Scientist: How does a nanobody grip a site where greasy side chains and exposed strand backbone lie beside charged groups? That is the problem posed by F-type H+-transporting ATPase subunit epsilon from Eubacteriales.

The target sequence is: MKTFPLIISSPDGDLFRGDAGMLILRGTEGDLAIMAGHVPFVTAVVRSNCVVITDTDERKEGVIESGLLTVDADKTTVLTSALTWNK

The starting nanobody is: QVQLVESGGGLVQTGGSLRLSCAASGRTSSLYGVGWFRQAPGKEREFVSSIILLGSTPFYANSVKGRFTISRDNAKNTVYLQMNSLKAEDTAVYYCAASNLAIIPIPLPSSYNYWGQGTQVTVSS

The predicted pose of the binder on its target:
């Protein structure tokens, strides 16, 4: 599985930091899937379900309240007001 | 190059069910997602459902959630759309679409590089 560095952060600290195979969340134009690639991308994140598939094929799901997603050549970053992982 | 062939369309009464199939051939290893769009006469093509192949993660338009289920058979390079509790408003030509993009805005037709010819679904009352 191809992976990319992912950081999800809030003002209170990191909510995820590691390699991921996929990130799912909702941008301003609807649901969005991010996988490994070198495609610059930026969008606002609306309240939505957030799914991370990790480098060990673990599926983490939660609710993200808001944020900013940026994808660059080195990493994917989500800055959020809050993310609550299920379970 | 990828070719997509839909099947399973037809005429069905309200409340009935159909299963659409989308068989993919060619360089299918380049695909990240496969999905379904539909177009009724005089309307724009609209998103129905898609599945991201990594993790077999499904997405649904709000209008079909709970009634439609997308799935895949990896061995056959085939994606299925099980359509239950069909309504007259589901009448449309259904198109299979596939994406080779690493970032997929799921509901946007421009996110999908390959398209099938379409299969007619008609729901009569």
């Amino acid at each position: 599985m191809k992976t990319f560095p992912l950081i999800i952060s809030s003002p209170d600290g990191d909510l995820f930091r590691g390699d991921a195979g996929m990130l799912i969340l909702r941008g301003t134009e609807g649901d969005l899937a991010i996988m490994a690639g070198h495609v610059p991308f930026v969008t606002a994140v609306v309240r939505s379900n957030c799914v991370v598939i990790t480098d060990t094929d673990e599926r983490k799901e939660g609710v993200i309240e808001s944020g900013l997603l940026t994808v660059d050549a080195d990493k994917t970053t989500v800055l959020t007001s809050a993310l609550t992982w299920n379970k | 190059q990828v070719q997509l062939v839909e099947s399973g369309g037809g005429l069905v009464q309200t409340g009935g069910s159909l299963r659409l199939s989308c068989a993919a051939s060619g360089r299918t290893s380049s695909l990240y997602g496969v999905g379904w769009f539909r177009q009724a006469p005089g309307k724009e093509r609209e998103f129905v459902s898609s599945i991201i192949l990594l993790g077999s993660t499904p997405f649904y338009a709000n209008s079909v959630k709970g009634r439609f289920t997308i799935s895949r058979d990896n061995a056959k390079n085939t994606v299925y759309l099980q359509m239950n509790s069909l309504k007259a408003e589901d009448t449309a030509v259904y198109y299979c679409a596939a994406s080779n993009l690493a970032i997929i805005p799921i509901p946007l037709p421009s996110s999908y590089n390959y398209w099938g010819q379409g299969t007619q679904v008609t729901v009569s009352s």

Colleague: Every structure and binding effect we discuss is computed, not measured. Numbering runs sequentially along each chain rather than following an antibody scheme. The binder's CDR3 loop pairs with the target backbone, hydrogen bonding through Ala102, Ile104 and Ile106 to target Met35, Ala33 and Asp31, respectively. CDR1 and CDR2 pack alongside.

Scientist: The first round changes the binder with p.Tyr32Leu and p.Ile104Lys. Both old side chains rest on target Met35. What happens?

Colleague: The pair is predicted to be harmful relative to the start, which remains our reference, the best design so far. Leu32 still meets target Met35, but Lys104 lies against target His38, and the backbone bonds from binder positions 102 and 104 disappear. Disturbed pairing is a plausible cause.

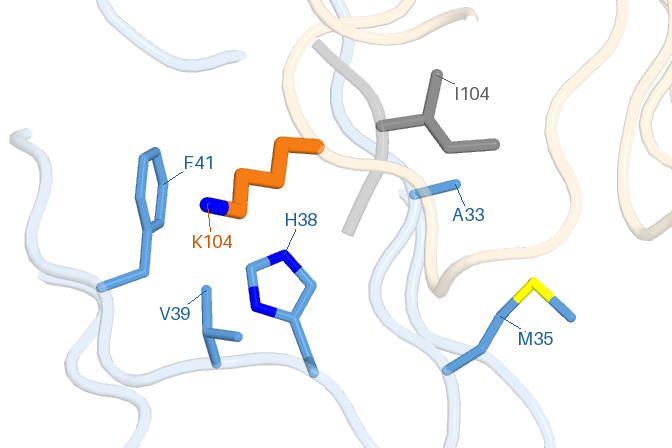
The p.Ile104Lys change, with the old side chain gray, the new one orange, and target residues including Ala33, Met35 and His38 blue. Each close-up shows one of several predicted models, with close polar atoms joined by dashes; a bond that most other predictions lack is treated as absent in the text.

Scientist: What about p.Ile106Asp with p.Leu108Ile? Ile106 packs against its bonding partner, target Asp31, while Leu108 grazes target Glu29.

Colleague: This is a much poorer predicted binder, with no reliable placement on the target. Adding a carboxylate near those acidic residues could cause repulsion.

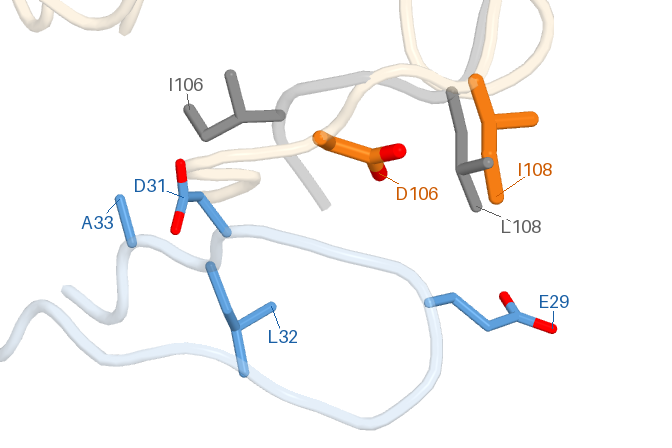
The p.Ile106Asp and p.Leu108Ile changes, laid onto the reference pose beside target Glu29 and Asp31.

Scientist: In CDR2, Phe59 lies against target Ile24 and Asp31. How does p.Phe59Tyr fare?

Colleague: It is predicted to be very harmful. Tyrosine keeps both partners, while binder Pro105 loses target Leu32 and binder Ala102 gains target Gly37. These contacts do not explain so large an effect.

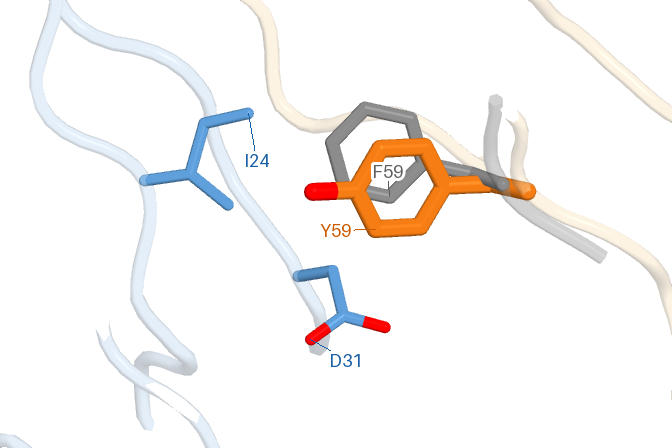
The p.Phe59Tyr change beside target Ile24 and Asp31.

Scientist: CDR3's Ile103 sits in a hydrophobic patch of target Leu32, Ile34, Val39, Phe41 and Val71. What does p.Ile103Trp do?

Colleague: It gives a far poorer predicted binder, and the pose becomes uncertain. The indole ring is probably too bulky to fit while the neighboring backbone stays paired.

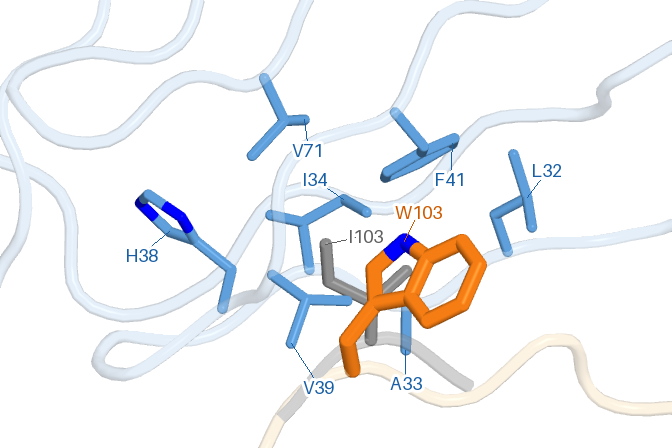
The p.Ile103Trp change among target Leu32, Ile34, Val39, Phe41 and Val71.

Scientist: And p.Ile106Trp, replacing the isoleucine that pairs with target Asp31?

Colleague: That is predicted to be strongly harmful, leaving no trustworthy pose. Taken with the aspartate variant, it suggests a preference for a moderately sized aliphatic side chain here.

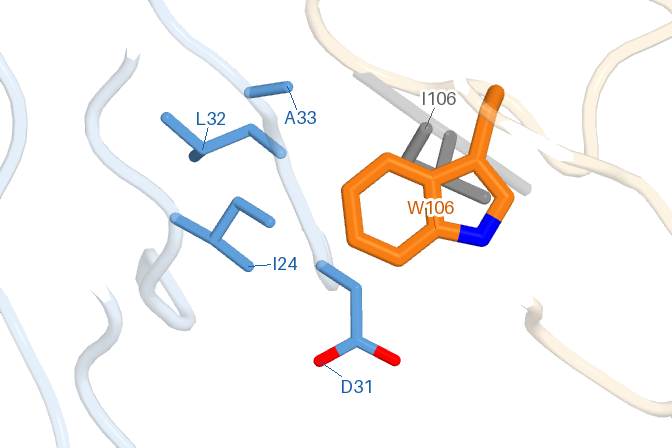
The p.Ile106Trp change near target Ile24, Asp31, Leu32 and Ala33.

Scientist: Binder Ile104 bonds to target Ala33 and covers target Met35. What comes of p.Ile104Thr?

Colleague: It is a much poorer predicted binder. Thr104 meets target Leu32 and Phe41 instead, the backbone bonds at binder positions 102 and 104 vanish, and binder Ile103 leaves target Ile34 and Phe41. Threonine keeps the branching that suits strands, but may lack enough nonpolar surface to hold the loop in place.

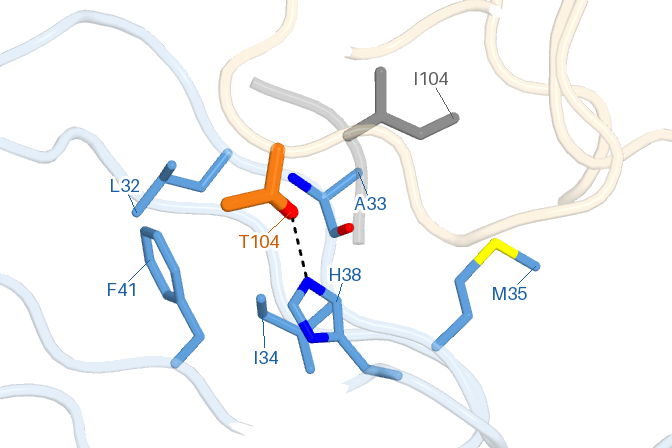
The p.Ile104Thr change with target Leu32, Ala33, Met35 and Phe41.

Scientist: CDR2's Leu54 touches target Met1, Gly21 and Met22. How about p.Leu54Ala?

Colleague: It is predicted to be harmful. Alanine only brushes the methionines, and that lost packing apparently outweighs a new hydrogen bond from binder Tyr32 to the backbone of target Ala36.

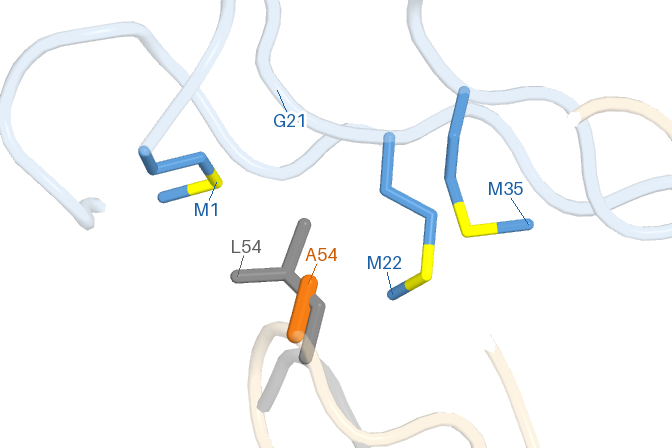
The p.Leu54Ala change beside target Met1, Gly21 and Met22.

Scientist: Next come p.Ile103Val, in the hydrophobic patch, and p.Leu108Ile, where leucine skims target Glu29.

Colleague: Together they are predicted to be helpful, and both enter the reference. Val103 keeps target Ile34, Val39 and Phe41, while Ile108 still hardly reaches target Glu29. Binder Tyr32 bonds to target Ala36, and binder Pro105 gains target Phe41. The shorter valine may let the loop settle, though neither change is tested alone.

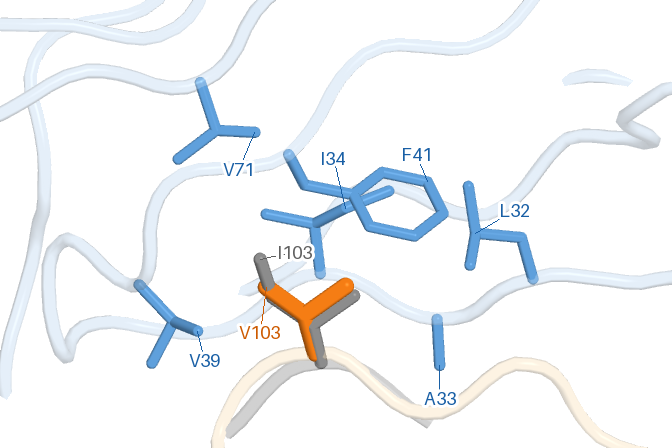
The p.Ile103Val change among target Leu32, Ile34, Val39, Phe41 and Val71.

Scientist: From there, what of p.Leu101Val with p.Val103Ala? Leu101 lightly touches target Met35, and Val103 occupies the patch.

Colleague: The result is a far poorer predicted binder. Val101 has no stable partner, Ala103 trades the patch for target His38, and the contacts just gained by binder Tyr32 and Pro105 go. Alanine may be too small to anchor the loop.

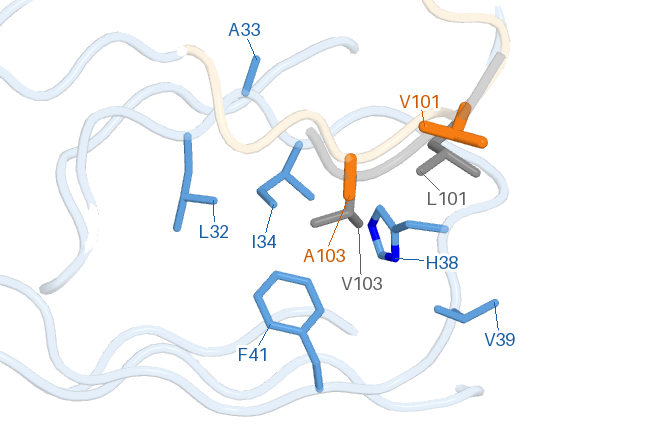
The p.Val103Ala and p.Leu101Val changes with target Ile34, His38, Val39 and Phe41.

Scientist: Suppose we combine p.Leu54Tyr and p.Val103Met. Leu54 now rests on target Met1 and Met22, and Val103 on the patch.

Colleague: That is predicted to be very harmful. Tyr54 adds target Gly21 and Ile53 and a hydrogen bond to target Asp57, but Met103 retains only target Phe41. Flexible methionine perhaps fits the patch less well than compact valine, although tyrosine could share the blame.

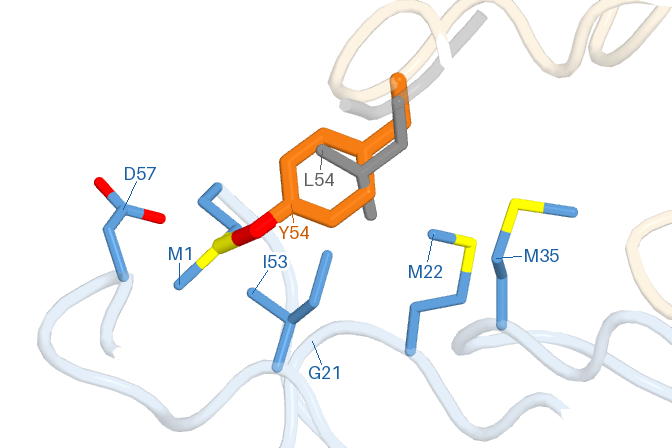
The p.Leu54Tyr change near target Met1, Gly21, Met22, Ile53 and Asp57.

Scientist: Another round pairs p.Tyr32Leu with p.Val103Glu. Tyr32 contacts target Met35 and Ala36, and Val103 holds the patch.

Colleague: This is a much poorer predicted binder. Leu32 keeps target Met35 but has no hydroxyl for the hydrogen bond, and Glu103 keeps only target Phe41. Placing a charge on a nonpolar surface is probably costly.

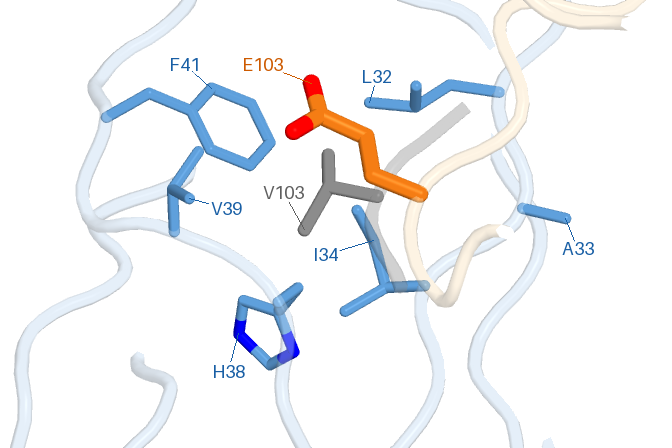
The p.Val103Glu change beside target Ile34, Val39 and Phe41.

Scientist: What if p.Tyr32Leu accompanies p.Ile104Thr? The old residues share target Met35 and bond to target Ala36 and Ala33, respectively.

Colleague: They are predicted to be severely harmful together. No dependable pose emerges, but the outcome is consistent with threonine's earlier effect alone.

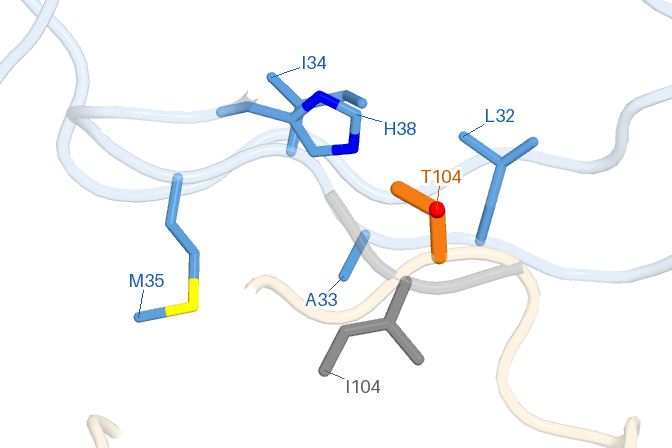
The p.Ile104Thr change near target Ala33, Met35 and His38.

Scientist: CDR3's Pro105 lies on target Leu32 and Phe41. What follows from p.Pro105Arg?

Colleague: It is a far better predicted binder and becomes the reference. Arg105 keeps both partners and adds a salt bridge to target Glu29. Its hydrocarbon stem seems to replace proline's packing while its charged tip reaches the acid. Elsewhere, binder Leu54, Thr57 and Ala102 gain target Ile53, Arg59 and Val39, respectively, and binder Ile52 loses target Met35.

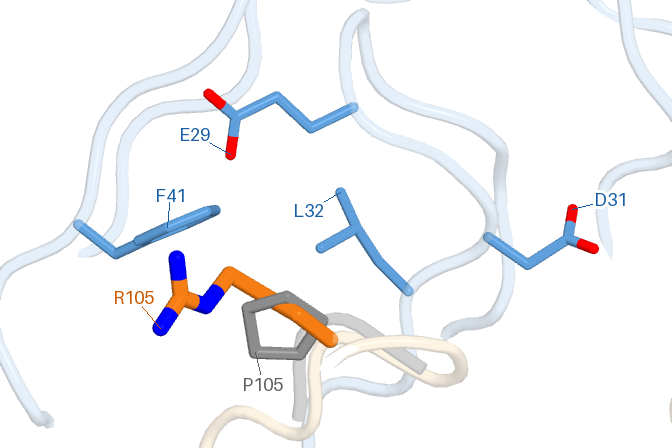
The p.Pro105Arg change with target Glu29, Leu32 and Phe41.

Scientist: Consider p.Ile52Leu with p.Val103Asp. CDR2's Ile52 touches target Met22 and Ala33, and Val103 now touches target Ile34 and Phe41.

Colleague: The combination is predicted to be very harmful. Leu52 adds target Ile24, but Asp103 merely skims the patch, and binder Tyr32 loses its hydrogen bond. Aspartate likely prefers water to these greasy neighbors.

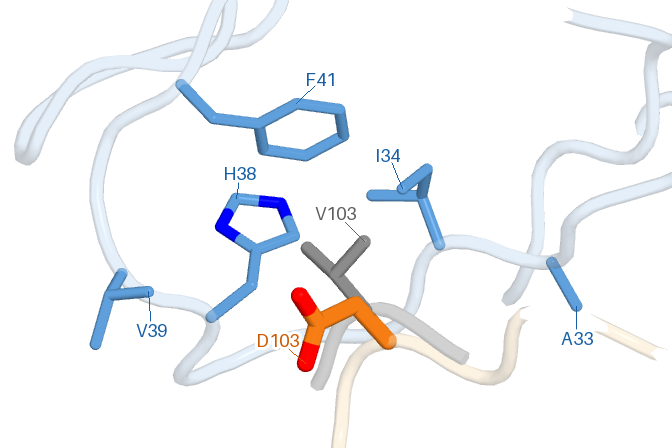
The p.Val103Asp change beside target Ile34, His38, Val39 and Phe41.

Scientist: And p.Leu54Val with p.Arg105Pro? Leu54 spans target Met1, Gly21, Met22 and Ile53, while Arg105 engages target Glu29, Leu32 and Phe41.

Colleague: That makes a much poorer predicted binder. Val54 retains only target Met22 and Ile53, and Pro105 only target Leu32. Losing the salt bridge probably matters, and reduced CDR2 packing may add to it.

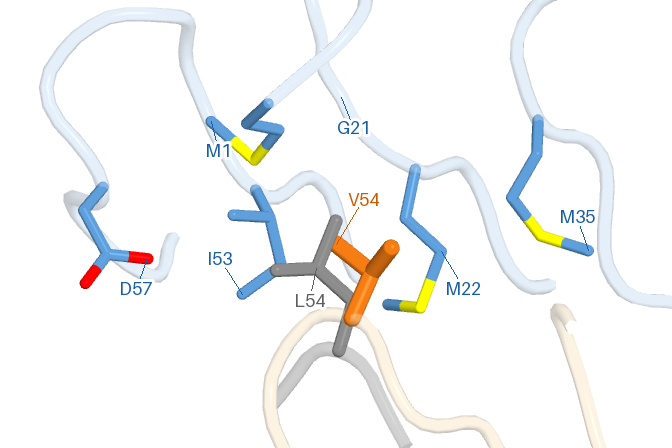
The p.Leu54Val change near target Met1, Gly21, Met22 and Ile53.

Scientist: CDR3's Pro109 has no persistent target contact. What does p.Pro109Leu do?

Colleague: It is predicted to be harmless, about level with the reference, and is not carried forward. Leucine finds no lasting partner either, which may explain the tolerance, although binder Arg105 loses target Leu32.

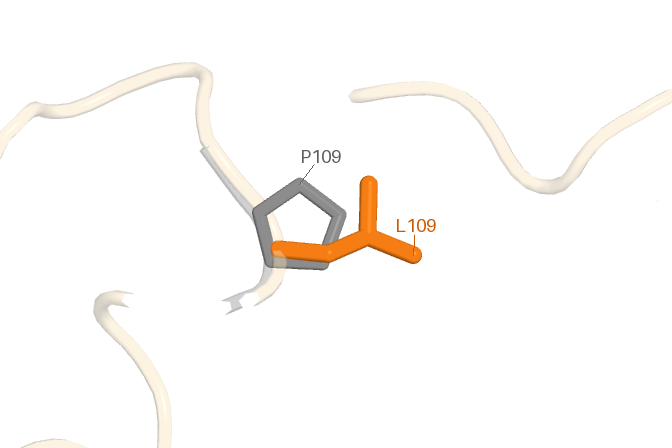
The p.Pro109Leu change, with no target residue close enough to draw.

Scientist: How about p.Gly55Lys with p.Leu101Ser? In CDR2, Gly55's backbone hydrogen bonds to target Arg59, and in CDR3, Leu101 grazes target Met35.

Colleague: The pair is predicted to be helpful, and both join the reference. Lys55 forms a salt bridge with target Asp57, while Ser101 only brushes target Met35 and Val39. Binder Ile52 and Ala102 gain packing against target Met35, and Val103 regains target Val39, though binder Thr57 loses its contacts. The new charge pair is a plausible contributor, but its effect cannot be separated from serine's.

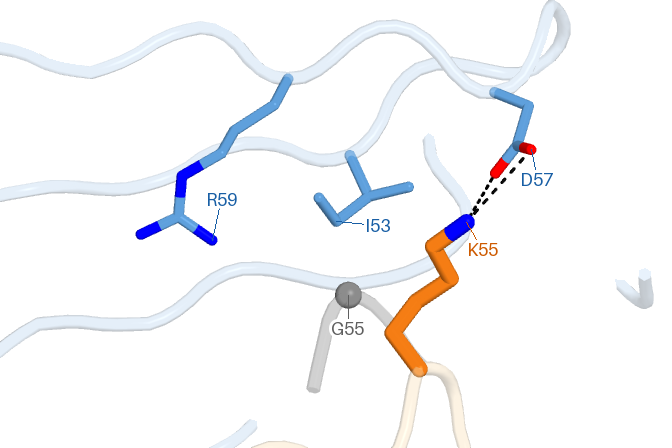
The p.Gly55Lys change with target Ile53, Asp57 and Arg59.

Scientist: Now take p.Arg105Ser with p.Ile108Arg. Both old residues contact target Glu29, and Arg105 also lies on target Leu32 and Phe41.

Colleague: Together they are predicted to be harmless, with no clear gain, so the reference stays. Ser105 makes only glancing contacts, but Arg108 takes over the salt bridge to target Glu29. This suggests that the positive charge can come from either position.

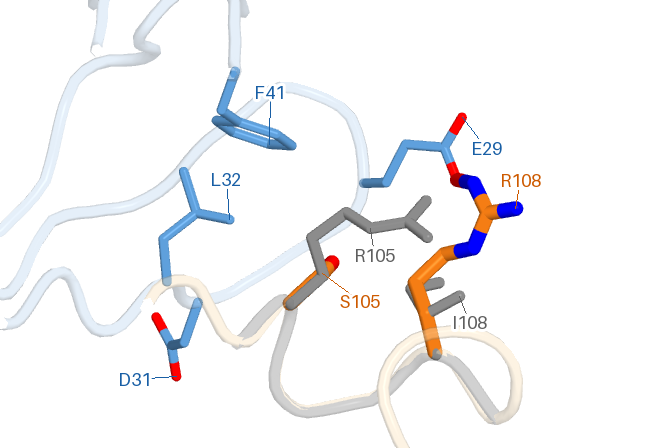
The p.Arg105Ser and p.Ile108Arg changes near target Glu29, Asp31, Leu32 and Phe41.

Scientist: What about p.Val103Gly, where valine sits against target Ile34, Val39 and Phe41?

Colleague: It is a far poorer predicted binder. Glycine scarcely meets the target, binder Tyr32 loses its hydrogen bond, and binder Ile104 and Ile106 lose packing on target Met35 and Leu32, respectively. An empty patch and a more flexible backbone probably loosen the loop.

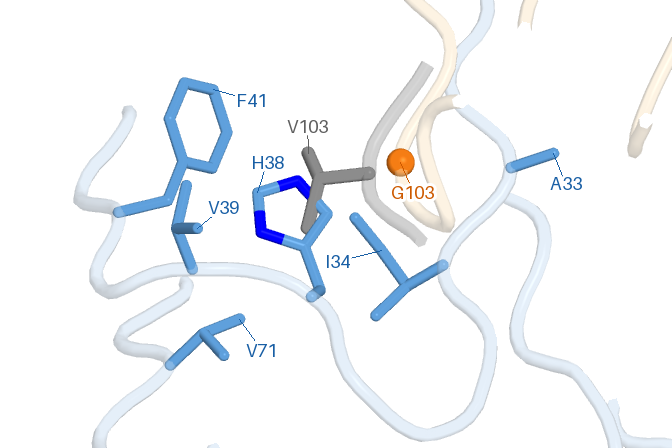
The p.Val103Gly change among target Ala33, Ile34, His38, Val39 and Phe41.

Scientist: Which design comes out best overall?

Colleague: The one carrying p.Gly55Lys, p.Leu101Ser, p.Ile103Val, p.Pro105Arg and p.Leu108Ile. It is a far better predicted binder than the start, with a confidently modelled interface.

Its sequence is: QVQLVESGGGLVQTGGSLRLSCAASGRTSSLYGVGWFRQAPGKEREFVSSIILLKSTPFYANSVKGRFTISRDNAKNTVYLQMNSLKAEDTAVYYCAASNSAVIRIPIPSSYNYWGQGTQVTVSS

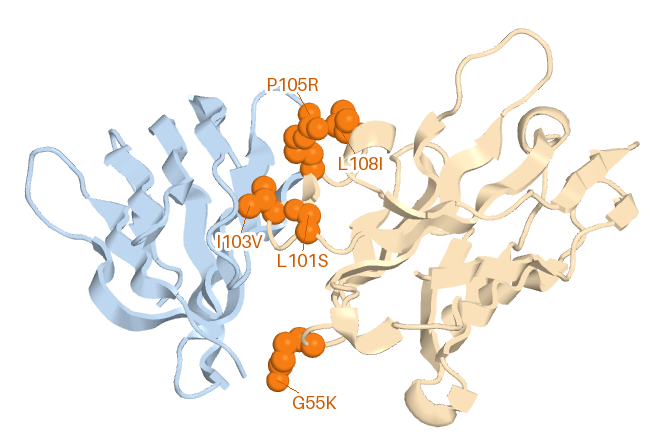
The whole final complex, with the target pale blue, the binder pale orange, and side chains that differ from the start as orange spheres.

Scientist: So what does this target want from a binder?

Colleague: The predictions favor a CDR3 whose backbone pairs with the target through positions 102, 104 and 106, with isoleucine at 104 and 106. At binder position 103 they favor a compact, branched, nonpolar side chain, valine in the best design, against target Ile34, Val39 and Phe41. Binder Tyr32, Ile52, Leu54 and Phe59 supply the surrounding packing.

Around that core, they favor positive charges within reach of target acids: arginine at 105, or possibly 108, for target Glu29, and probably lysine at 55 for target Asp57.

They argue against glycine or tryptophan at binder position 103, threonine at 104, tryptophan at 106, alanine at 54 and tyrosine at 59. Less directly, the paired changes warn against alanine or methionine at 103, acids at 103 or 106, and lysine at 104. The favored design keeps its core snug and nonpolar and places charge where an opposite charge can meet it.